The target was a DUF86 domain-containing protein from Methanomicrobiales, with this sequence: MSEKRDLRIFLTDILNATDKIIRYNQEKDSSQNVSTDKDLEAIIYNLLVLGEATRSIPEDFREEHPEIPWKRMVGMRDKLIHQYWGMQQVTIWNTITRDIPDLREKIRKIIDNYSDRE

The starting design was a 66-residue minibinder: DKKKKKKELKKKVKKRLKFFIPLYKLAQKNGGVNPRVGKWLKSKISKYVKALESDDVEEFEKVLNS

Structure prediction before any mutation:
Amino acid sequence: MSEKRDLRIFLTDILNATDKIIRYNQEKDSSQNVSTDKDLEAIIYNLLVLGEATRSIPEDFREEHPEIPWKRMVGMRDKLIHQYWGMQQVTIWNTITRDIPDLREKIRKIIDNYSDRE
Amino acid sequence: DKKKKKKELKKKVKKRLKFFIPLYKLAQKNGGVNPRVGKWLKSKISKYVKALESDDVEEFEKVLNS
Repeated sequence: MSEKRDLRIFLTDILNATDKIIRYNQEKDSSQNVSTDKDLEAIIYNLLVLGEATRSIPEDFREEHPEIPWKRMVGMRDKLIHQYWGMQQVTIWNTITRDIPDLREKIRKIIDNYSDRE
Repeated sequence: DKKKKKKELKKKVKKRLKFFIPLYKLAQKNGGVNPRVGKWLKSKISKYVKALESDDVEEFEKVLNS
């Protein structure tokens, strides 16, 4: 595949992971309704997918898009591992409810602009 | 104290293993999409299992800090 097609695949993987996180979180809502452990497992899994896909994004592309928190995305795997048993719920909650929806919209715009210029 | 510390660390390793196993099962179902996640989860699970088999405080500390 060309470099251009490979980048689109990784950006799409990121977008799909954010979509899934948002969907699974909507079943919990902010009122602290109890969700199943499977919803949380799916959210955590997609955070790992997001982090791994981000590792494949070229550094020069990341520099072109400073609006994206690339370092935080790349560090997701290590953050989850390092603080797994002591992980602060507030930090994960902010990631899921605030950072992920914001990221999705920014990635979507990048993908749309990338496809239009092709 | 040393025995109590070992028991607490072993409990933490078991708790992490219980967390990672379901994630690995999800990765196996989605392995064609992102095989790197599955490979990484398998490696972490293997390290936790080996630490439990060793029953060694230093091995427990290694896997909990890595």

The site lay on target helices, where a largely hydrophobic surface of Ile44, Tyr45, Leu48, Val49, Ile81, Tyr84 and Trp85 was bordered by the charged Glu41, Glu52 and Arg77. The binder met it with its first helix, from Arg16 to Asn30, and with Arg36, Val37 and Trp40 of its second. All structures and outcomes described here were computed, and none was measured in an experiment.

Step 1 evaluated Lys12Ile, Leu26Asn and Asn34His, and this binder was predicted to bind far more weakly than the running best, then the starting design. Binder Leu26 had rested against target Glu41 and Tyr45, while loop residue Asn34 had grazed target Val49 and Lys12 had made no steady contact. The variant could not be placed reliably. A polar asparagine may cover the tyrosine ring less well than leucine, though that edit was not isolated.

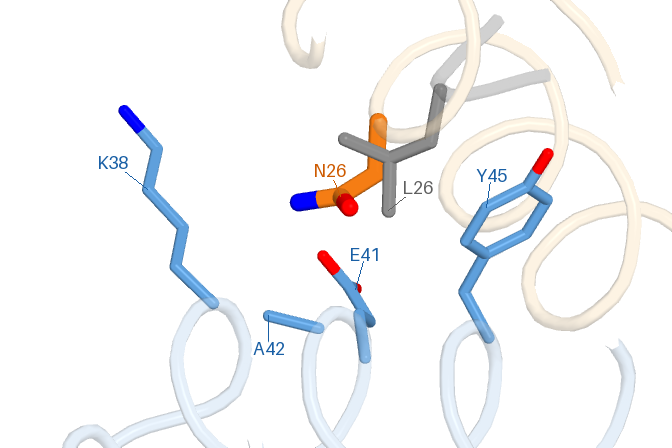
Leu26Asn beside target Glu41 and Tyr45, with the old side chain gray, the new one orange and target residues blue. The close-ups each come from a single predicted structure, whose polar contacts are dashed; the text goes by what most predictions agree on, which may be fewer bonds.

Step 2 made Lys12Ile and Trp40Phe, and judged against the running best, the modelled hold on the target was looser. Binder Trp40 had lain across target Leu48, Arg77 and Ile81. Phenylalanine offers a smaller ring, but without a trustworthy pose the loss could not be assigned to that change or to removing the charge at position 12.

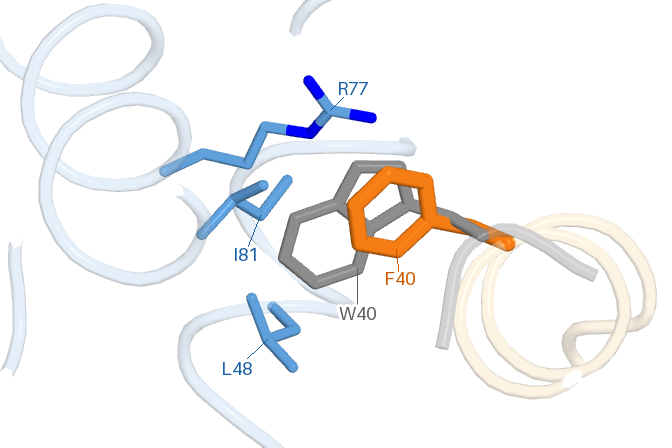
Trp40Phe with target Leu48, Arg77 and Ile81.

In step 3, the binder bearing Pro22His, Val37Phe and Trp40Lys was predicted to stick far worse than the running best. Binder Pro22 had touched target Glu41, and binder Val37 had nestled among target Tyr45, Leu48, Val49 and Glu52. No dependable complex emerged. Phenylalanine may have crowded the valine's space, while lysine put a positive charge where Trp40 had met target Arg77.

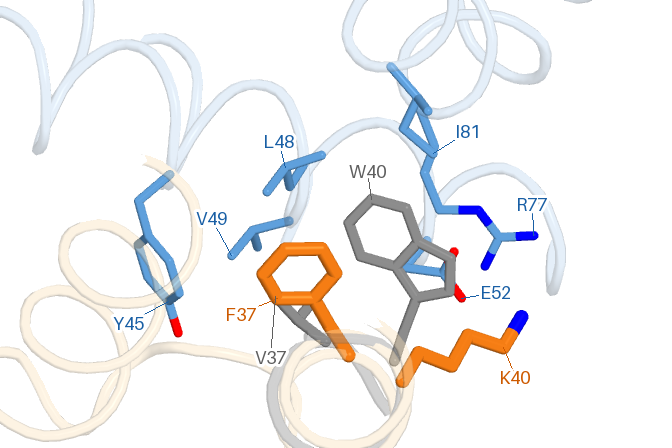
Val37Phe and Trp40Lys, laid onto the earlier design's pose, near target Tyr45, Leu48, Arg77 and Ile81.

Step 4 carried Leu26Asn, Asn34Phe and Arg36Ala, and greatly underperformed the running best in computed binding. Alanine could not supply a side-chain hydrogen bond where binder Arg36 had bonded to target Ser56, and the leucine covering target Tyr45 was again replaced. Either change could have mattered, but the variant's placement was too uncertain to tell.

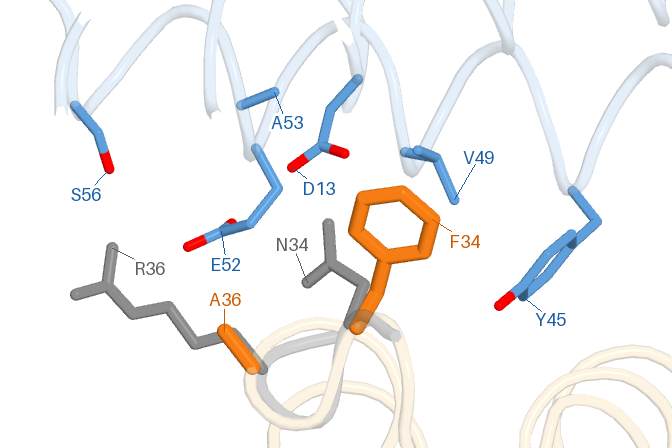
Asn34Phe and Arg36Ala with target Asp13, Val49, Glu52 and Ser56.

The Arg16Gln and Leu23Ala variant of step 5 engaged the target far less strongly in the model than the running best did. Binder Arg16 had leaned on target Trp85, and binder Leu23 on target Glu41, Ile44 and Tyr45. The new contacts were unresolved, but trimming so central a leucine to a methyl group plausibly left a gap in the interface.

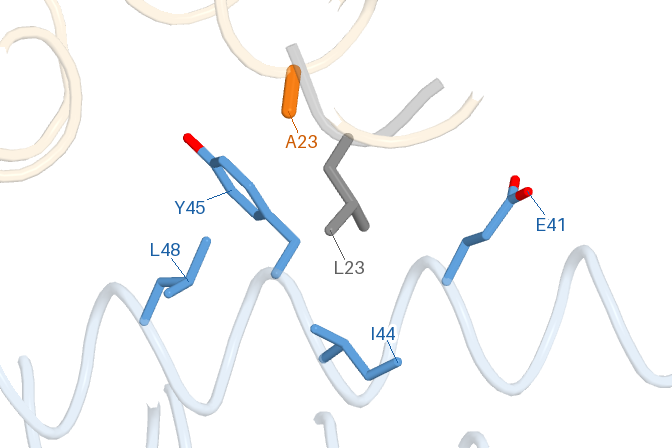
Leu23Ala among target Glu41, Ile44, Tyr45 and Leu48.

Step 6, Phe19Tyr with Pro22Gln, was expected to show weaker binding than the running best. Binder Phe19 had sat against target Ile44 and Tyr84, a helical turn from the proline on target Glu41. Burying a hydroxyl there without a partner could be costly, although no reliable structure was available to support that reading.

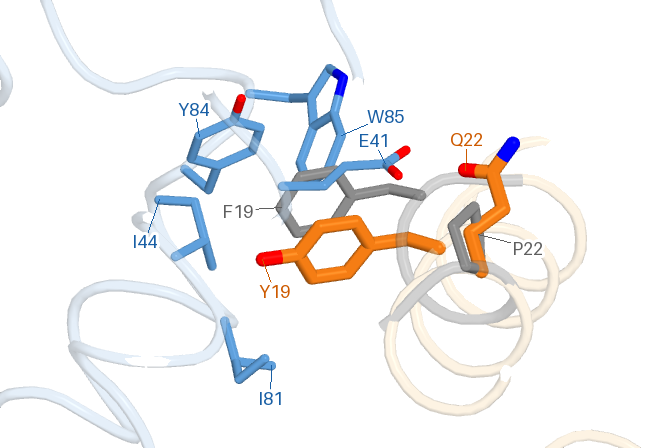
Phe19Tyr and Pro22Gln near target Glu41, Ile44, Tyr84 and Trp85.

Step 7 evaluated Lys2Glu, Lys12Ile and Leu26Asn, and predicted binding was much weaker than for the running best. The variant found no settled position on the target. Neither lysine had made steady contact, so suspicion fell on losing the leucine against target Glu41 and Tyr45, especially as Leu26Asn had now accompanied three large losses.

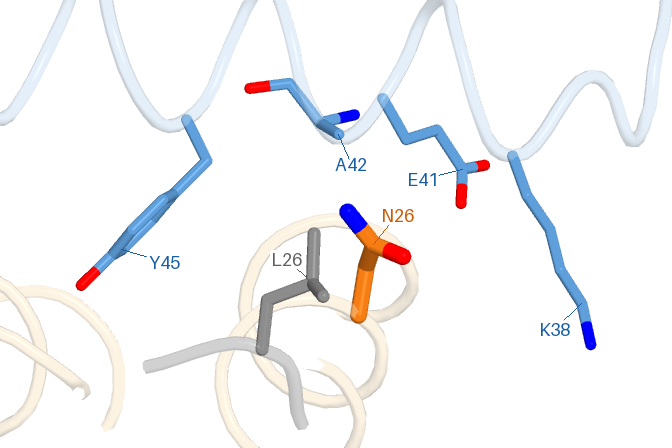
Leu26Asn with target Lys38, Glu41, Ala42 and Tyr45.

Step 8 combined Phe19Tyr, Pro22His and Ser66Asp, and its computed hold was far looser than that of the running best. Ser66, at the binder's end, had no steady part in the interface. The other edits disturbed the same positions as step 6, facing target Glu41, Ile44 and Tyr84. With the pose again uncertain, contacts could not explain why this loss was larger.

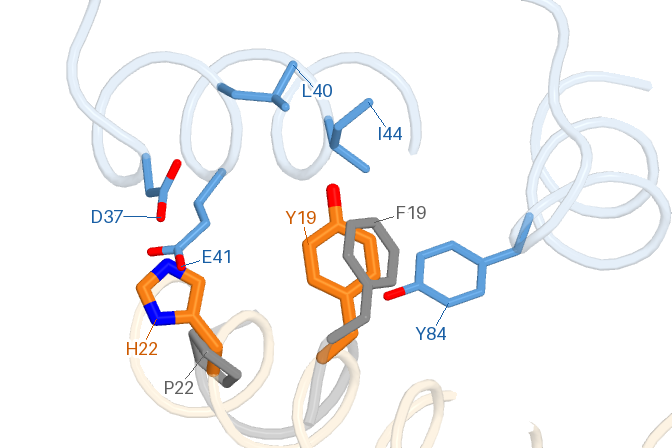
Phe19Tyr and Pro22His, laid onto the earlier design's pose, beside target Glu41, Ile44 and Tyr84.

In step 9, the binder bearing Val33Arg and Arg36Lys was predicted to stick better than the running best. Loop position 33, previously without steady contact, now brushed target Asn16. Binder position 36 exchanged its hydrogen bond to target Ser56 for packing against target Glu52, whose negative charge may have suited the lysine. The two contributions were not separated, and both edits were carried forward.

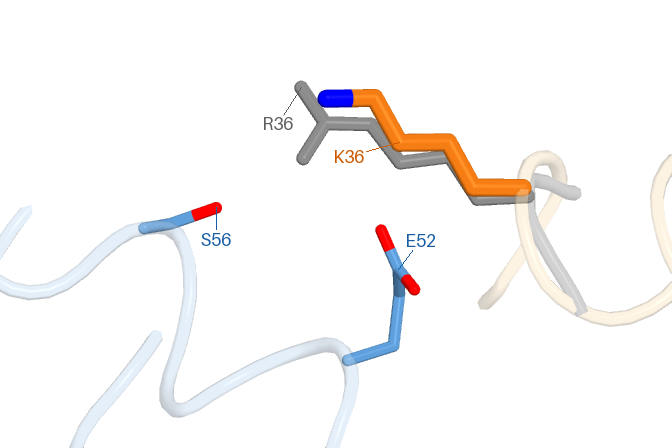
Arg36Lys with target Glu52 and Ser56.

Step 10 added Asn30Asp, Asn34Phe and Trp40Phe, and outperformed the new running best in modelled binding. Binder Asp30 stayed against target Tyr45 and gained a hydrogen bond to it, a natural pairing for a carboxylate and a phenol. Phe34 spread over target Asp13, Val49 and Glu52, where asparagine had reached only Val49, and the backbone of binder Lys36 and Val37 formed hydrogen bonds to target Glu52. Phe40 kept target Arg77 and Ile81 but gave up Leu48.

All three edits were kept. Both phenylalanine edits had appeared in losing variants, so their value probably depended on, or had been masked by, the residues that accompanied them.

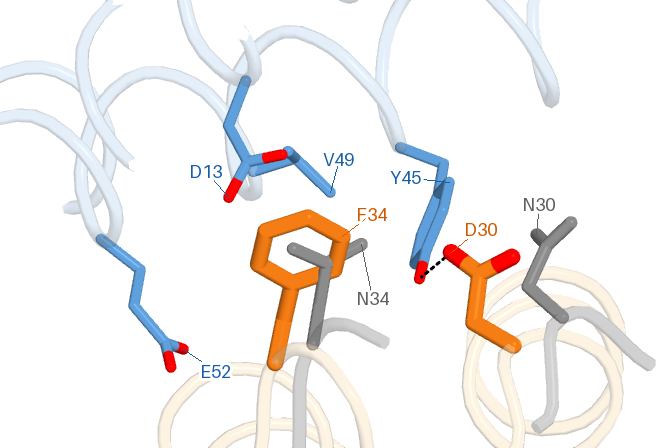
Asn34Phe and Asn30Asp beside target Asp13, Tyr45, Val49 and Glu52.

The Asp30Ser, Pro35Ser and Val37Ala variant of step 11 was computed to engage the target far less strongly than the running best. It yielded no credible bound arrangement. Serine may have been too short to keep the hydrogen bond to target Tyr45, and alanine too small to fill the space by target Tyr45, Leu48 and Glu52. Binder Pro35 had only skimmed that glutamate, but may have steadied the start of the second helix.

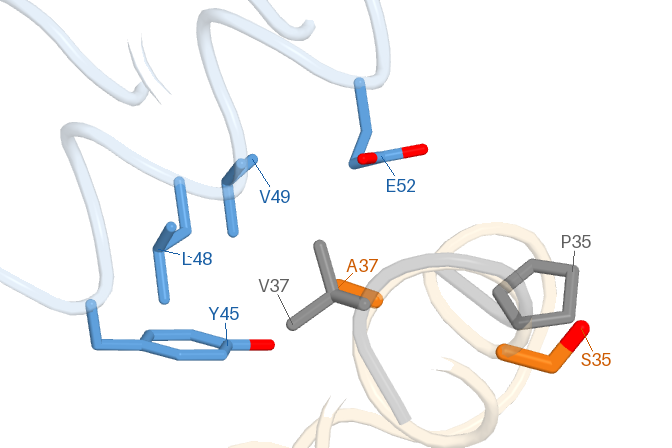
Val37Ala and Pro35Ser near target Tyr45, Leu48, Val49 and Glu52.

Step 12, with Arg16Ile, Phe34Gln and Phe40Met, was expected to bind about on par with the running best. Binder Ile16 still met target Trp85, and Met40 still met target Arg77 and Ile81, suggesting that both positions mainly supplied nonpolar surface. Gln34 retained only target Val49.

Elsewhere, the binder lost the Arg33 salt bridge to target Asp13, the Phe19 contact with target Trp85 and the Lys36 backbone bond to target Glu52. In apparent compensation, its Val37 reached target Val49 and its Lys44 hydrogen-bonded to the backbone of target Ile81. The edits were not kept.

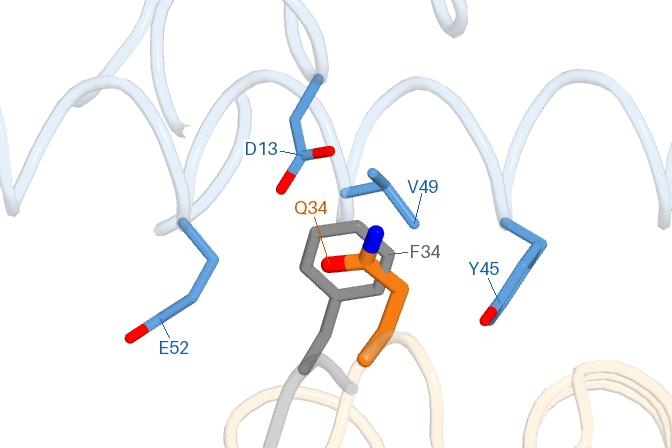
Phe34Gln with target Asp13, Tyr45, Val49 and Glu52.

Step 13 made Pro22Leu, Leu26Glu and Asp30Glu, and against the running best its predicted hold was looser. Binder Leu22 still touched target Glu41, both new glutamates lay on target Tyr45, and position 30 kept its hydrogen bond. The contacts therefore did not explain the loss. One possibility was repulsion between the added charge at position 26 and nearby target Glu41.

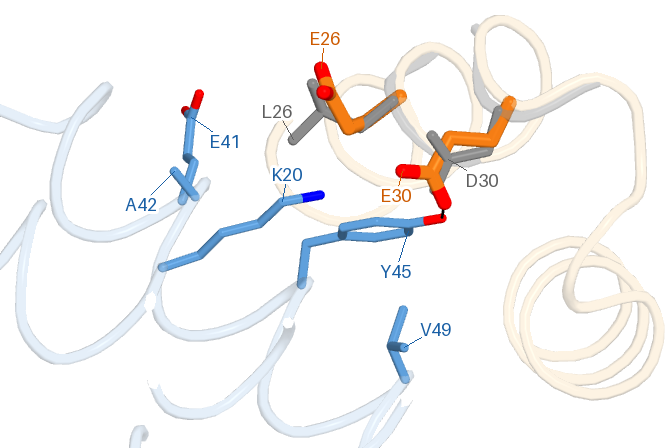
Asp30Glu and Leu26Glu near target Lys20, Glu41 and Tyr45.

In step 14, the binder bearing Phe19Tyr and Ala27Ile stuck far worse than the running best in the prediction. Binder Phe19 had been lodged against target Ile44, Tyr84 and Trp85, and Ala27 against target Tyr45. The variant could not be positioned with confidence. Tyrosine at 19 had again accompanied a loss, but a branched isoleucine may also have been too bulky for the alanine's place.

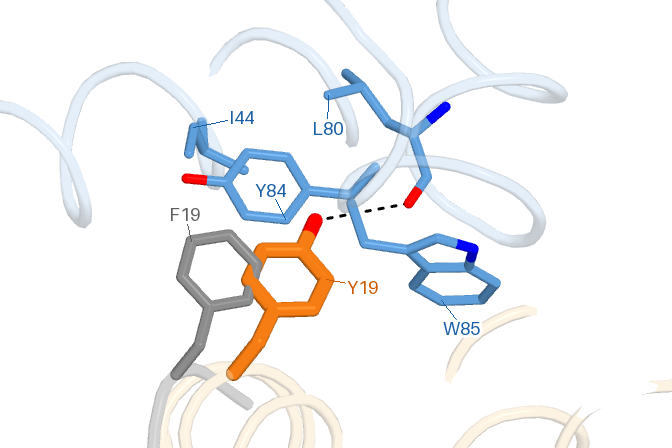
Phe19Tyr among target Ile44, Leu80, Tyr84 and Trp85.

Step 15 carried Lys3Glu, Pro22Gly and Gly38Thr, and surpassed the running best in computed binding. The contacts offered little explanation: binder positions 3 and 38 had no steady target contact before or after, and Gly22 only grazed target Glu41, where proline had packed. The benefit may have arisen within the binder, since a proline left the first helix and a flexible glycine left the second. All three edits were carried forward.

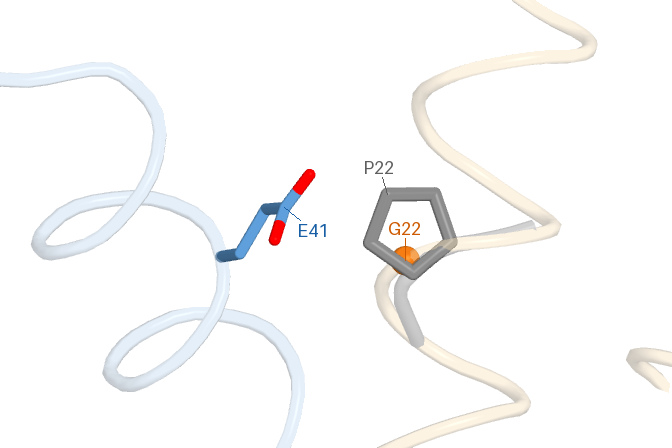
Pro22Gly beside target Glu41.

The Phe19His and Phe34Leu variant of step 16 was predicted to engage the target far less strongly than the running best. Binder Phe19 had spanned target Glu41, Ile44, Tyr84 and Trp85, whereas the smaller, more polar histidine kept only Trp85. Leu34 held target Val49 and Glu52 but no longer reached Asp13. Binder Phe20 also lost target Ile81, Val37 lost target Tyr45, and the Lys36 backbone bond to target Glu52 disappeared, suggesting that both helices had loosened.

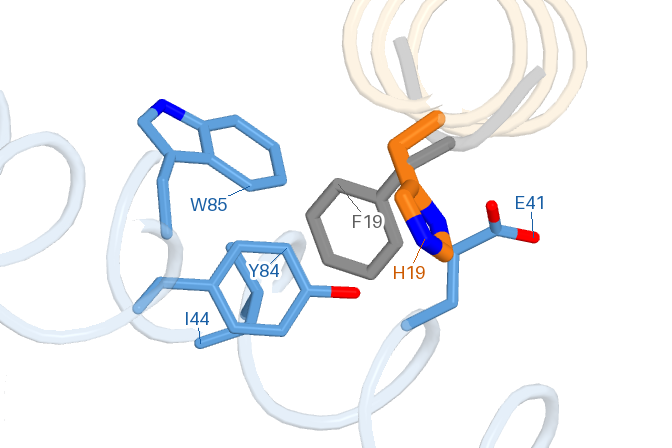
Phe19His with target Glu41, Ile44, Tyr84 and Trp85.

Step 17, with Lys4Met, Leu26Val and Phe60Tyr, was expected to show binding roughly equal to that of the running best. Binder positions 4 and 60 made no steady target contact, and Val26 preserved the packing on target Glu41 and Tyr45, so a smaller hydrophobic residue seemed sufficient there. Target Glu52 lost its contact with binder Phe34 and its bonds to the backbone of Lys36 and Val37, with no clear net cost. These edits were not adopted.

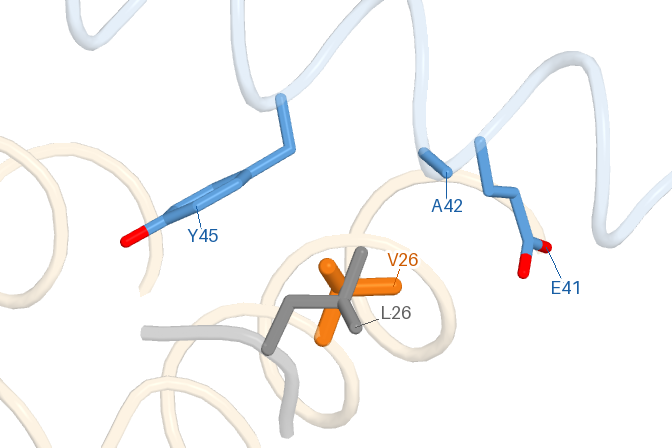
Leu26Val beside target Glu41, Ala42 and Tyr45.

The best design overall came from step 15 and had this sequence: DKEKKKKELKKKVKKRLKFFIGLYKLAQKDGGRFPKVTKFLKSKISKYVKALESDDVEEFEKVLNS

It carried Lys3Glu, Pro22Gly, Asn30Asp, Val33Arg, Asn34Phe, Arg36Lys, Gly38Thr and Trp40Phe. Its interface was modelled with confidence, and its predicted binding was far better than that of the starting design.

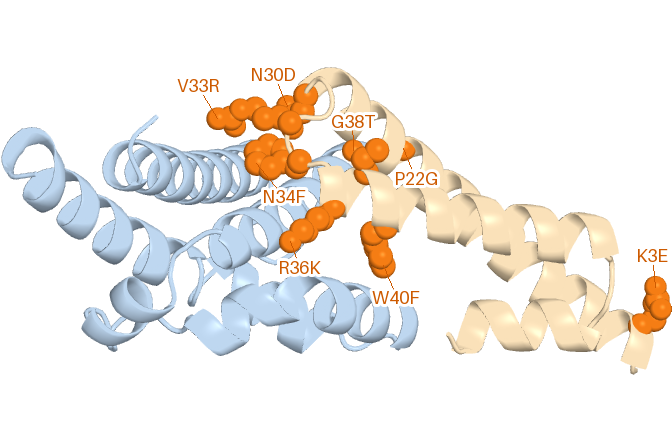
The whole final complex, with the target pale blue, the binder pale orange and side chains that differ from the start as orange spheres.

For this target, the predictions favored a hydrophobic binder face with polar contacts at its edge. On the first helix, that meant phenylalanine at 19 against target Ile44, Tyr84 and Trp85, with Phe20 on target Ile81. Target Tyr45 was best surrounded by leucine at 23, leucine or valine at 26, a small alanine at 27 and a hydrogen-bonding aspartate at 30. In the loop and second helix, the favored set was Arg33 paired with target Asp13, Phe34 over target Val49, Lys36 and a compact Val37 at target Glu52, and a sizeable nonpolar residue at 40 against target Arg77 and Ile81.

The predictions disfavored variants with polar rings at binder position 19, asparagine or glutamate at 26, alanine at 23 or 37, added bulk at 27 or 37, or lysine at 40. Every step changed several residues together, so each of these preferences remained an inference, best supported at positions 19 and 26, where the pattern recurred.